Designing a minibinder against an Aurantimicrobium protein

The target is an unannotated protein from Aurantimicrobium sp., or possibly one domain of it.

Target sequence: MAKDYKDLPPAEIQKLLNSKIHEERFVGLAILVNQFKKAQQPKTLDEAEQKRLFDFYLKNLYAQRVNNWDLIDATAPYLGYFLLGRRGTTKLLDDLAKSKSLWERRAAVIFTFAFIREYELEATLRLCKKLLNDPHDLMHKACGWMLRELGKKEISLLRGFLEENVNQMPRTMLRYSIEKMSERERQMWLKR

Starting binder sequence: GDDDDDDDDFDDDDGDFYDQLDQLFELIEALIDMAAESNGKINHEELLQAIAELLKEHFDHGNYEDALEMFKEFIKELRRERRRRRRR

In silico complex, binder last:
């Protein structure tokens, strides 16, 4: 039928994502990300396919098939480009960030990495502020990591976030966010 | 940033991880493409399971670089086999 070797049918990707074997789920996600990248290339640009693939990813995230930090971190930075500048993004990210699922909350934060790479920094700041009281260490790390990446783009916004929030930040989130600052400045923030 | 980097953090160097991840994704795609070009001689399901087994072996050792090297060698061997068949 189709001769496109790169377009494995969704049913085959779903079989991989339904696997109890972590590495099979990783392979399924790798295929998904590659198809998404193809749909974004100018010569094969396909917005409907991007949406189909993003919705497929969300379905599996909700079904807990993307269920480890490495699976999230290997996928969300690529797929987050679908959300950039799109109506409904704020509501989706807020809903994910309130989820009882750790992986849904982590995905919400890591989706914003794509925004940071494009100098759209407000979503990261907003979500990290909402998540200051999150009890899970992996959320502290995810937020700290994104704040660190934001700081690489605009250090003044990171410093502003710290000035407002340092007393409420989990210590791991703080340490992660300031990791690229000078030793002098890191110690200044850590003592607060 | 306090020297205890035993945490679950991919980004220990300014983007090298995502360069390696991109390469790994490209290698996986190349294997799938070669199976598709095999005219049914390589079963996709068996190939995907073999890829997962290779990843498991090298993830258990905690080293993406080893996985990348194994995939590169595997692809080279499949390309040599494909070239030999076309010449015949």
């Amino acid at each position: 039928m189709a001769k496109d070797y790169k377009d494995l049918p969704p049913a085959e990707i779903q079989k991989l994502l339904n696997s109890k074997i972590h590495e099979e789920r990783f392979v399924g996600l790798a295929i998904l990300v590659n198809q998404f990248k193809k749909a974004q290339q100018p010569k094969t640009l396909d917005e409907a396919e991007q949406k189909r693939l993003f919705d497929f990813y969300l379905k599996n995230l909700y079904a807990q098939r993307v269920n480890n930090w490495d699976l999230i971190d290997a996928t969300a930075p690529y797929l987050g480009y679908f959300l950039l500048g799109r109506r409904g993004t704020t509501k989706l990210l807020d809903d994910l960030a309130k989820s009882k699922s750790l992986w849904e909350r982590r995905a919400a934060v890591i989706f914003t990495f794509a925004f940071i790479r494009e100098y759209e920094l407000e979503a990261t700041l907003r979500l990290c502020k909402k998540l200051l009281n999150d009890p899970h260490d992996l959320m502290h790390k995810a937020c700290g990591w994104m704040l660190r990446e934001l700081g690489k783009k605009e250090i003044s916004l990171l410093r502003g976030f710290l000035e407002e929030n340092v007393n409420q930040m989990p210590r791991t989130m703080l340490r992660y966010s300031i990791e690229k600052m000078s030793e002098r400045e890191r110690q200044m923030w850590l003592k607060r | 940033g306090d020297d205890d980097d035993d945490d679950d953090d991919f980004d220990d160097d300014d983007g090298d991880f995502y360069d390696q991840l991109d390469q790994l994704f490209e290698l996986i795609e190349a294997l799938i493409d070669m199976a598709a070009e095999s005219n049914g001689k390589i079963n996709h399901e068996e190939l995907l399971q073999a890829i997962a087994e290779l990843l498991k072996e090298h993830f258990d050792h905690g080293n993406y670089e080893d996985a990348l090297e194994m995939f590169k060698e595997f692809i080279k061997e499949l390309r040599r086999e494909r070239r030999r068949r076309r010449r015949r």

All structures here are computer models, and the binding outcomes are predictions drawn from them, not measurements.

Problem: The binder's Ile28, in its first helix, only grazes the target's Phe26, Val27 and Ala30. Is it true that changing isoleucine 28 to tryptophan would leave binding unaffected?

Solution: No, predicted binding drops sharply, and no reliable complex forms. The bulky indole probably cannot fit where the two helices meet.

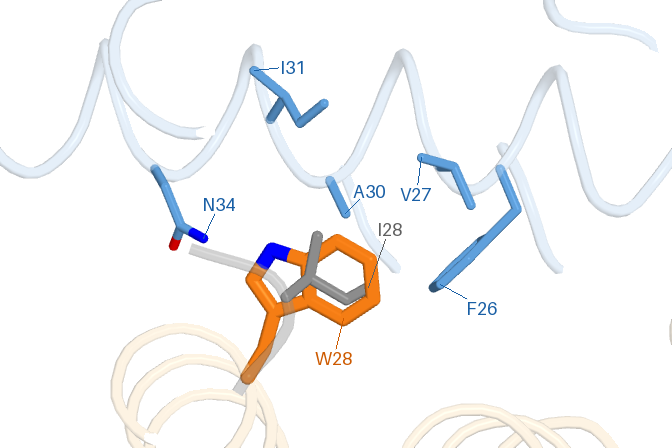
Isoleucine 28 (gray) to tryptophan (orange), with the target's Phe26, Val27 and Ala30 in blue. Here and below, any dashes link polar atoms that lie close in one sampled model; a bond that most other predictions lack is treated as absent in the text.

Problem: This design changes aspartate 8 to asparagine, aspartate 22 to asparagine, phenylalanine 25 to proline and glutamine 49 to leucine. Asp8 rests on the target's Trp69, Asp22 bonds to its Lys37 and Tyr78, and Gln49 brushes its Glu24. Phe25 nestles among the target's Phe26, Ala30, Val33 and Tyr78. Is this a gain or a loss?

Solution: Seemingly a large loss, with no dependable pose predicted. Proline may disrupt the helix, and Asn22 cannot form a salt bridge, but the effects are inseparable.

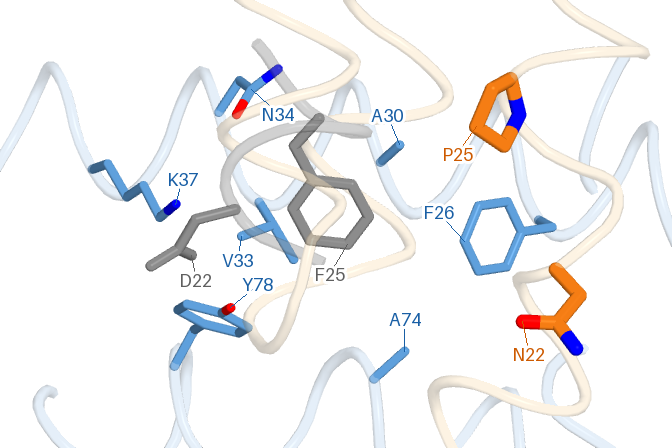
Phenylalanine 25 to proline and aspartate 22 to asparagine, overlaid on the earlier pose near the target's Phe26, Lys37 and Tyr78.

Problem: In the binder's second helix, Leu55 lies against the target's Glu23 and Phe26. Should I expect leucine 55 to methionine to boost binding?

Solution: No, expect about the same binding, so the starting design remains the current lead. The binder shifts, Met55 keeps only the Phe26 contact, and the binder's Ile32 reaches the target's Tyr5. One medium-sized hydrophobic side chain apparently serves as well as the other.

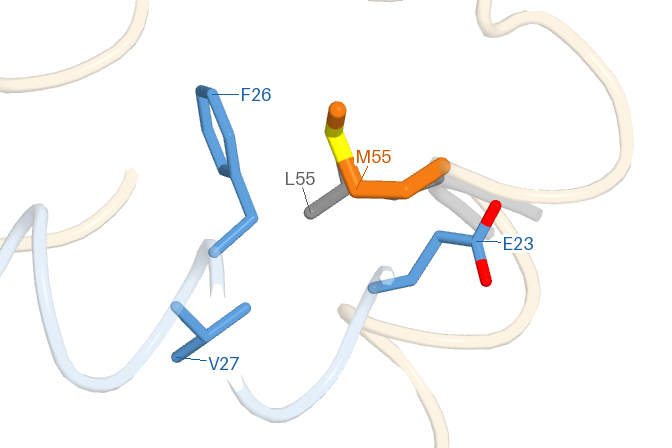
Leucine 55 to methionine beside the target's Glu23, Phe26 and Val27.

Problem: The binder's loop residue Asp11 touches the target's Trp145 and pairs with Lys152, but sits near the like-charged Glu149. Its Leu21 covers the target's Ala74 and Tyr78. Would aspartate 11 to leucine with leucine 21 to glycine leave binding unaffected?

Solution: No, modelled binding falls steeply and the pose becomes uncertain. Glycine removes a packing side chain and tends to loosen helices, though the lost salt bridge could also matter.

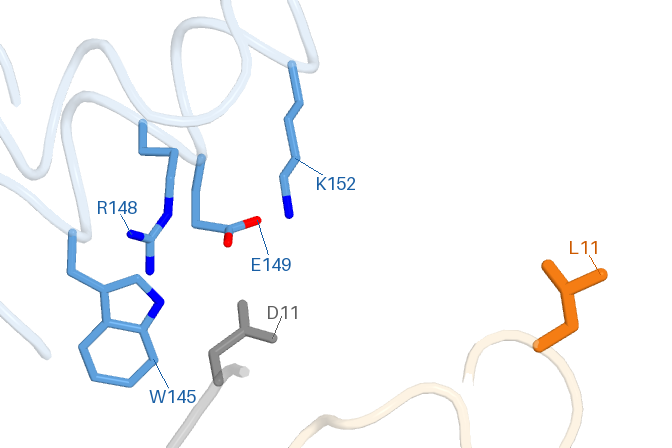
Aspartate 11 to leucine, overlaid on the earlier pose by the target's Trp145, Glu149 and Lys152.

Problem: In the binder's loops, Phe10 contacts the target's Trp69, Asp70 and Asp73, while Phe59 has no steady partner. Is phenylalanine 10 to methionine with phenylalanine 59 to arginine a gain or a loss?

Solution: Seemingly neither; the prediction is a wash, and neither substitution is kept. Met10 retains the old contacts and adds the target's Trp145, while Arg59 meets its His22 and forms a salt bridge with Glu23. These additions do not explain the flat result.

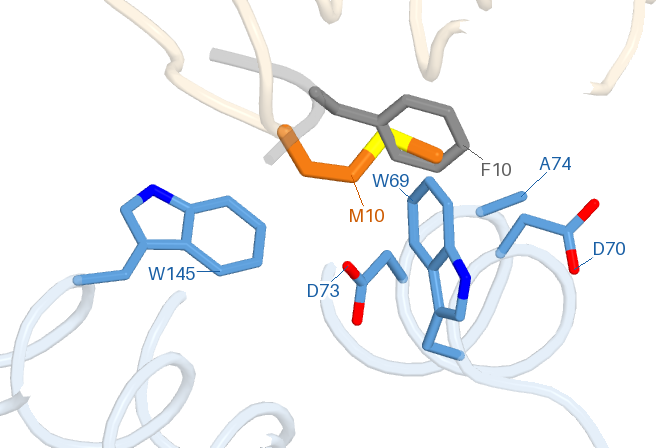
Phenylalanine 10 to methionine among the target's Trp69, Asp70, Asp73 and Trp145.

Problem: The binder's Asp11 still sits by the target's Trp145, between an attractive Lys152 and a repulsive Glu149. Should I expect aspartate 11 to histidine to boost binding?

Solution: Yes, a boost is predicted, and this design becomes the current lead. The pose shifts, His11 just reaches the target's Arg148, and the binder's His61 settles on the target's Trp69. Relief of repulsion may contribute, but the movement obscures the cause.

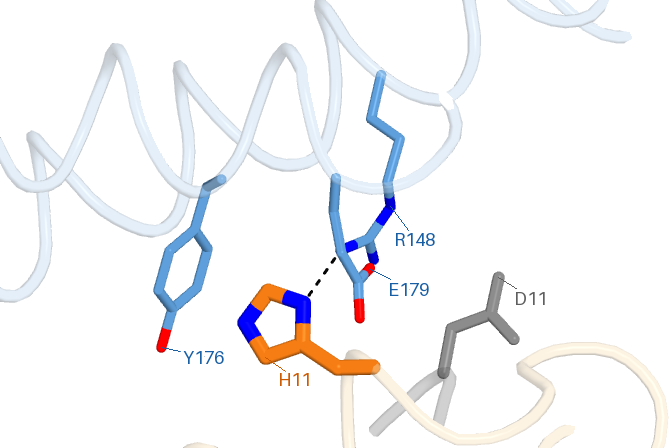
Aspartate 11 to histidine near the target's Arg148, Tyr176 and Glu179, with the old binder overlaid on the new pose.

Problem: The binder's His11 has only that glancing contact with the target's Arg148. Is it true that histidine 11 to phenylalanine would leave binding unaffected?

Solution: No, predicted binding drops, and histidine stays. Phe11 lies against the target's Asp73 and Trp145, and its backbone hydrogen-bonds to Arg148, so the contacts do not explain the decline. Perhaps this charged neighborhood prefers a neutral but polar ring.

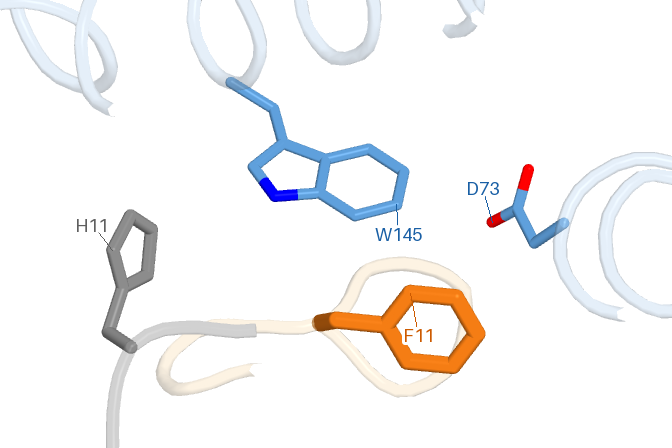
Histidine 11 to phenylalanine by the target's Asp73 and Trp145, with the old binder overlaid on the new pose.

Problem: This design changes aspartate 2 to tyrosine, phenylalanine 25 to asparagine, glutamate 29 to tyrosine and aspartate 33 to glutamine. Asp2 has no regular partner, Phe25 fills the target's hydrophobic pocket by Tyr78, and Glu29 and Asp33 meet the target's Asn34 (lightly) and Lys6, respectively. Gain or loss?

Solution: Seemingly a heavy loss, as the model finds no convincing pose. Small, polar Asn25 is a plausible culprit, though it is not tested alone.

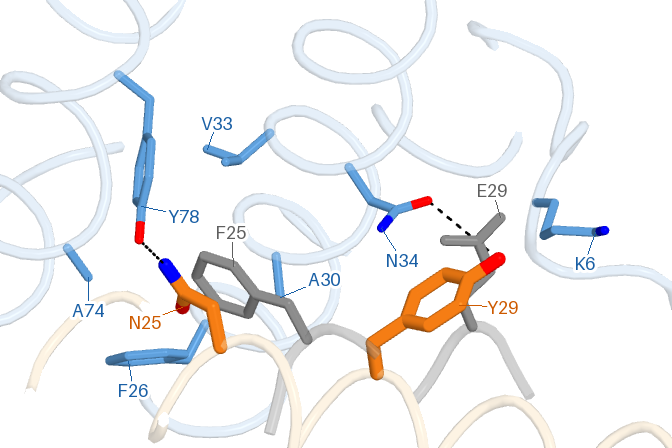
Phenylalanine 25 to asparagine and glutamate 29 to tyrosine near the target's Phe26, Asn34 and Tyr78.

Problem: The binder's Leu21 and Phe25, a helical turn apart, both contact the target's Phe26 and Tyr78. Should I expect leucine 21 to phenylalanine with phenylalanine 25 to leucine to boost binding?

Solution: No, expect a steep decline, with no trustworthy complex. The swap preserves overall hydrophobicity, which suggests that shape matters at one or both positions.

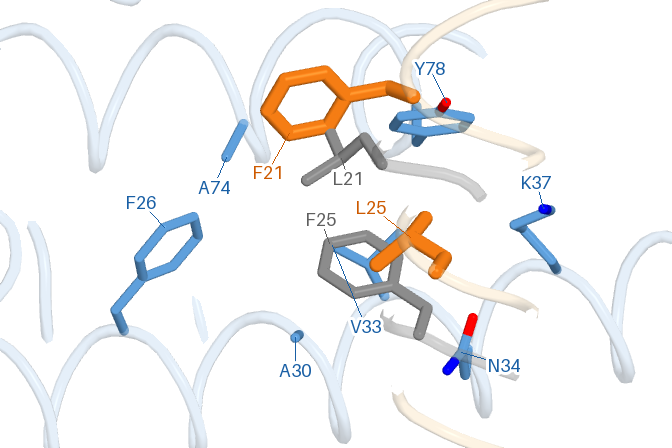
Phenylalanine 25 to leucine and leucine 21 to phenylalanine against the target's Phe26, Ala74 and Tyr78.

Problem: This design changes phenylalanine 10 to tyrosine, leucine 21 to glutamate, phenylalanine 25 to methionine and aspartate 33 to alanine. Phe10 now touches the target's Trp69 and Trp145, Leu21 and Phe25 share its hydrophobic patch, and Asp33 meets its Lys6. Would binding be unaffected?

Solution: No, computed binding plunges and no pose is well supported. Burying charged Glu21 is probably costly, and Met25 lacks the ring, but blame cannot be apportioned.

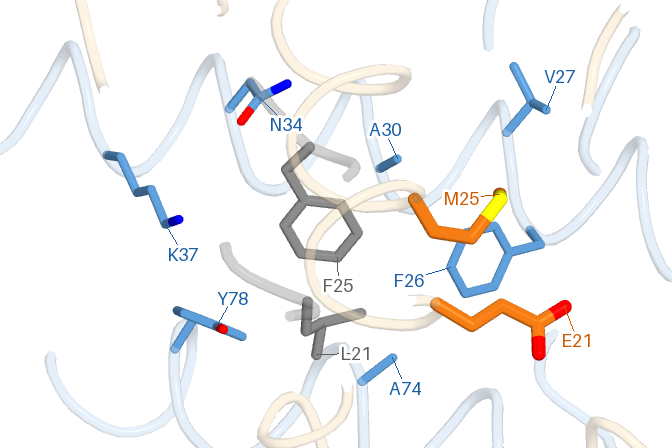
Phenylalanine 25 to methionine and leucine 21 to glutamate, overlaid on the earlier pose by the target's Phe26, Ala74 and Tyr78.

Problem: Consider phenylalanine 10 to valine, tyrosine 18 to valine, alanine 36 to serine and alanine 52 to leucine. Phe10 contacts the target's Trp69 and Trp145. Tyr18 lies among the target's Pro77, Tyr78, Phe113 and Trp145 and hydrogen-bonds to its Asp73 backbone. Ala36 touches the target's Tyr5, and Ala52 its Glu23 and Glu24. Gain or loss?

Solution: Seemingly a major loss, with no settled pose predicted. Val18 is probably too short for that aromatic cluster, though the other substitutions may contribute.

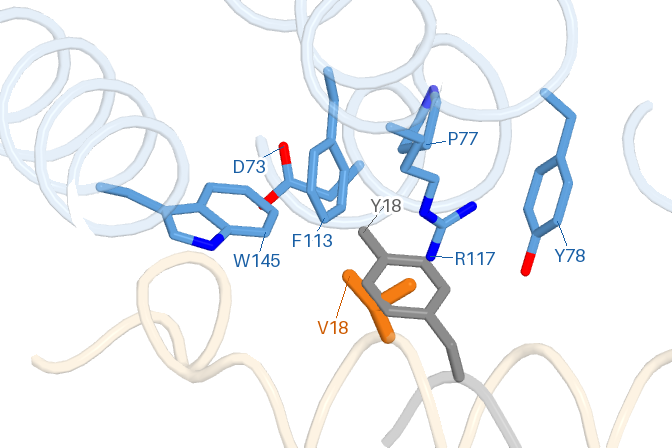
Tyrosine 18 to valine amid the target's Pro77, Tyr78, Phe113 and Trp145.

Problem: The binder's Leu24 leans on the target's Phe26, next to the pocket holding the binder's Phe25. Should I expect leucine 24 to lysine with phenylalanine 25 to isoleucine to boost binding?

Solution: No, expect much weaker binding and no reliable pose. Adding charge to a hydrophobic face and replacing a flat ring with a branched chain could each spoil the fit.

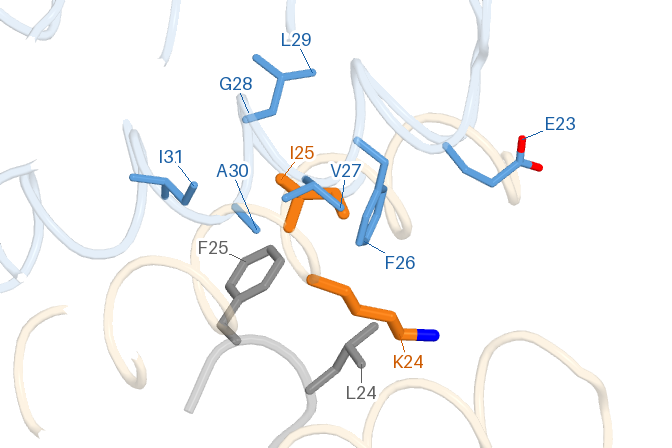
Phenylalanine 25 to isoleucine and leucine 24 to lysine, overlaid on the earlier pose near the target's Phe26, Val27 and Ala30.

Problem: This design changes aspartate 2 to glutamine, aspartate 7 to proline, aspartate 22 to serine and phenylalanine 59 to tyrosine. Asp2 has no steady contact, Asp7 pairs with the target's Lys141 and touches Tyr176, Asp22 bonds to its Lys37 and Tyr78, and Phe59 now meets its Asp70. Would binding be unaffected?

Solution: No, predicted binding collapses, and the binder's placement is uncertain. Losing the salt bridges to both lysines is one possible reason.

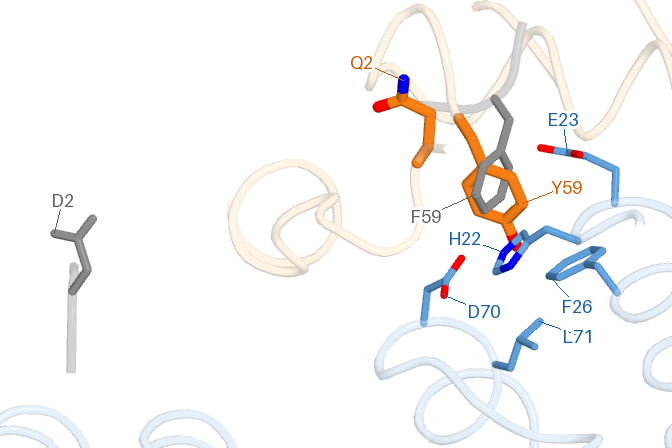
Phenylalanine 59 to tyrosine and aspartate 2 to glutamine, overlaid on the earlier pose, with the target's His22, Phe26 and Asp70.

Problem: Take aspartate 2 to glutamine, phenylalanine 25 to tyrosine, alanine 36 to glutamate and leucine 55 to histidine. Asp2 is unpartnered, Phe25 fills its pocket, Ala36 touches the target's Tyr5, and Leu55 its Glu23 and Phe26. Gain or loss?

Solution: Seemingly a loss, with the modelled pose shifting. Tyr25 hydrogen-bonds to the target's Ala74 backbone, and His55 to its Asp70. However, the binder's Tyr25 and Leu24 lose the target's Phe26, and Glu36 approaches the target's like-charged Asp4. Those costs may outweigh the new bonds.

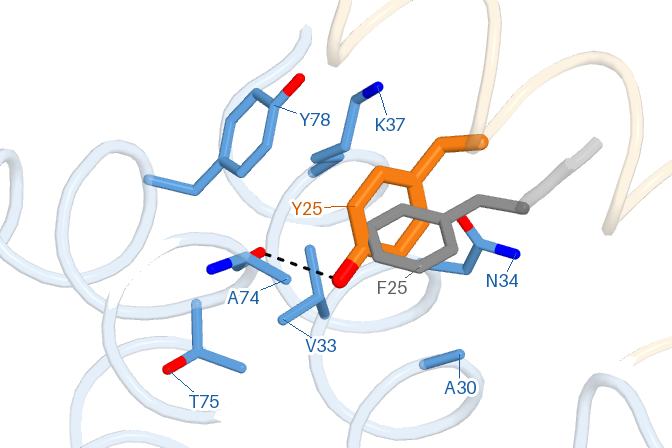
Phenylalanine 25 to tyrosine among the target's Ala30, Val33, Ala74 and Tyr78.

Problem: The binder's Phe10 rests on the target's Trp69 and Trp145, and its second-helix Ile51 on the target's Val27. Should I expect phenylalanine 10 to leucine with isoleucine 51 to lysine to boost binding?

Solution: No, expect a large decline. The binder shifts, and neither new side chain holds a steady contact. Losing hydrophobic packing at separate sites probably outweighs the binder's Phe17 reaching the target's Phe113 and Trp145.

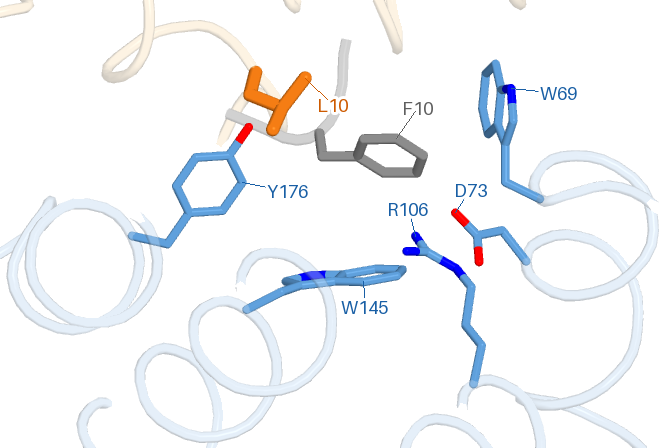
Phenylalanine 10 to leucine near the target's Trp69, Asp73 and Trp145.

Problem: The binder's Phe25 is surrounded by the target's Phe26, Ala30, Val33 and Tyr78, and its backbone hydrogen-bonds to Asn34. Would phenylalanine 25 to tryptophan alone leave binding unaffected?

Solution: No, predicted binding drops sharply, leaving no credible pose. This substitution isolates the position and suggests that the pocket closely matches a phenyl ring, with little room for indole.

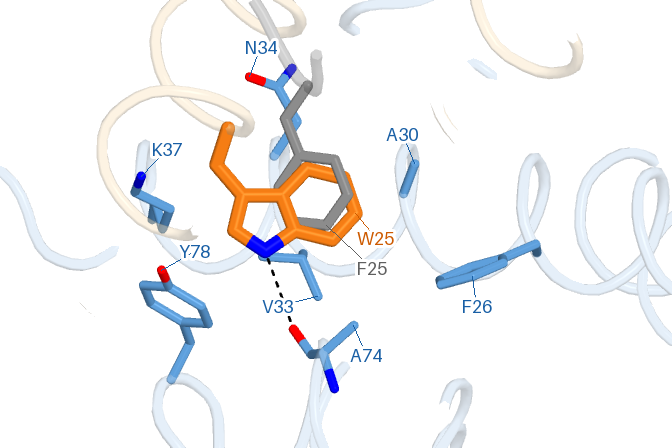
Phenylalanine 25 to tryptophan beside the target's Phe26, Ala30, Val33 and Tyr78.

Problem: The binder's loop residue Asp4 pairs with the target's Lys141, while its first-helix Asp14 sits near the target's like-charged Glu149. Is aspartate 4 to serine with aspartate 14 to threonine a gain or a loss?

Solution: Seemingly a predicted gain, and both substitutions join the current lead. Thr14 contacts the target's Phe113 and hydrogen-bonds to Trp145 and Glu149. Ser4 has no steady partner, but the binder's Asp8 takes over the Lys141 salt bridge. Trading repulsion for hydrogen bonds is a likely benefit, though neither substitution is tested alone.

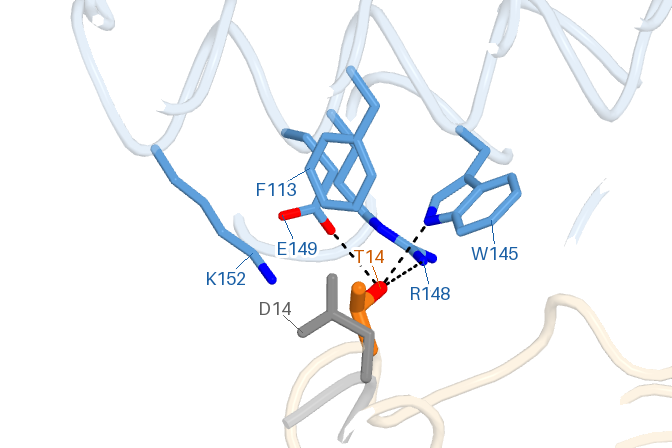
Aspartate 14 to threonine by the target's Phe113, Trp145 and Glu149.

Problem: This design changes aspartate 7 to glutamine, aspartate 12 to glutamate, tyrosine 18 to phenylalanine and histidine 44 to leucine. Asp7 now lacks a steady partner, Asp12 grazes the target's Lys180, Tyr18 occupies its aromatic cluster, and His44 touches its Tyr5 and Leu8. Should I expect a boost?

Solution: Yes, a boost is predicted, and all four are kept. Phe18 preserves the ring packing without the hydrogen bond to the target's Asp73, suggesting that the hydroxyl is dispensable. Gln7 makes only light contacts, and Leu44 keeps the target's Leu8. The binder's Glu12 gains a backbone hydrogen bond to the target's Lys180 but nears its like-charged Glu179. No single substitution clearly explains the gain.

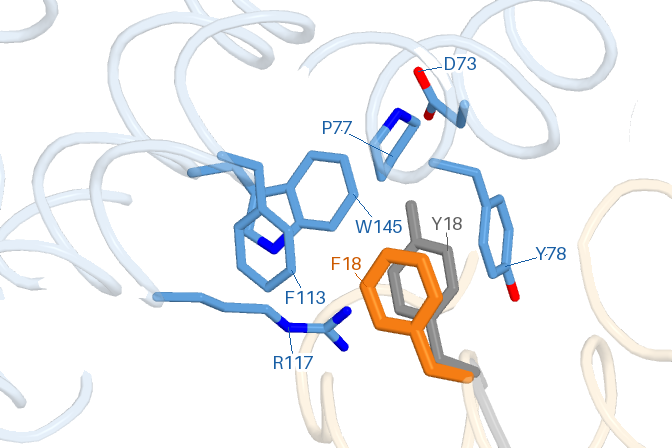
Tyrosine 18 to phenylalanine among the target's Pro77, Tyr78, Phe113 and Trp145.

This last design is the best overall, with a confidently modelled interface and far better predicted binding than the start. It carries Ser4, Gln7, His11, Glu12, Thr14, Phe18 and Leu44.

Final binder sequence: GDDSDDQDDFHEDTGDFFDQLDQLFELIEALIDMAAESNGKINLEELLQAIAELLKEHFDHGNYEDALEMFKEFIKELRRERRRRRRR

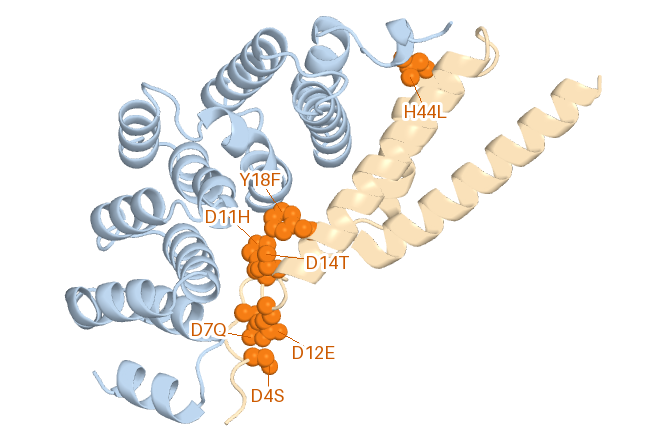
The final complex, with the target pale blue, the binder pale orange and its substituted side chains as orange spheres.

The predictions favor a hydrophobic first helix laid across the target's Phe26, Tyr78, Phe113 and Trp145. On the binder, that means phenylalanine at 25, an aromatic ring at 18, and leucines at 21 and 24, with aspartate at 22 to meet the target's Lys37. Supporting hydrophobic contacts come from binder positions 10, 51 and 55, with methionine apparently tolerated at 10 and 55. Near the target's Trp145 and Glu149, the models prefer polar side chains without negative charge, such as the binder's His11 and Thr14.

The predictions argue against tryptophan at binder position 25 or 28 and against phenylalanine at 11. More tentatively, since these substitutions come in combinations, they discourage other replacements of Phe25, shrinking or charging the hydrophobic face, and giving up Asp22.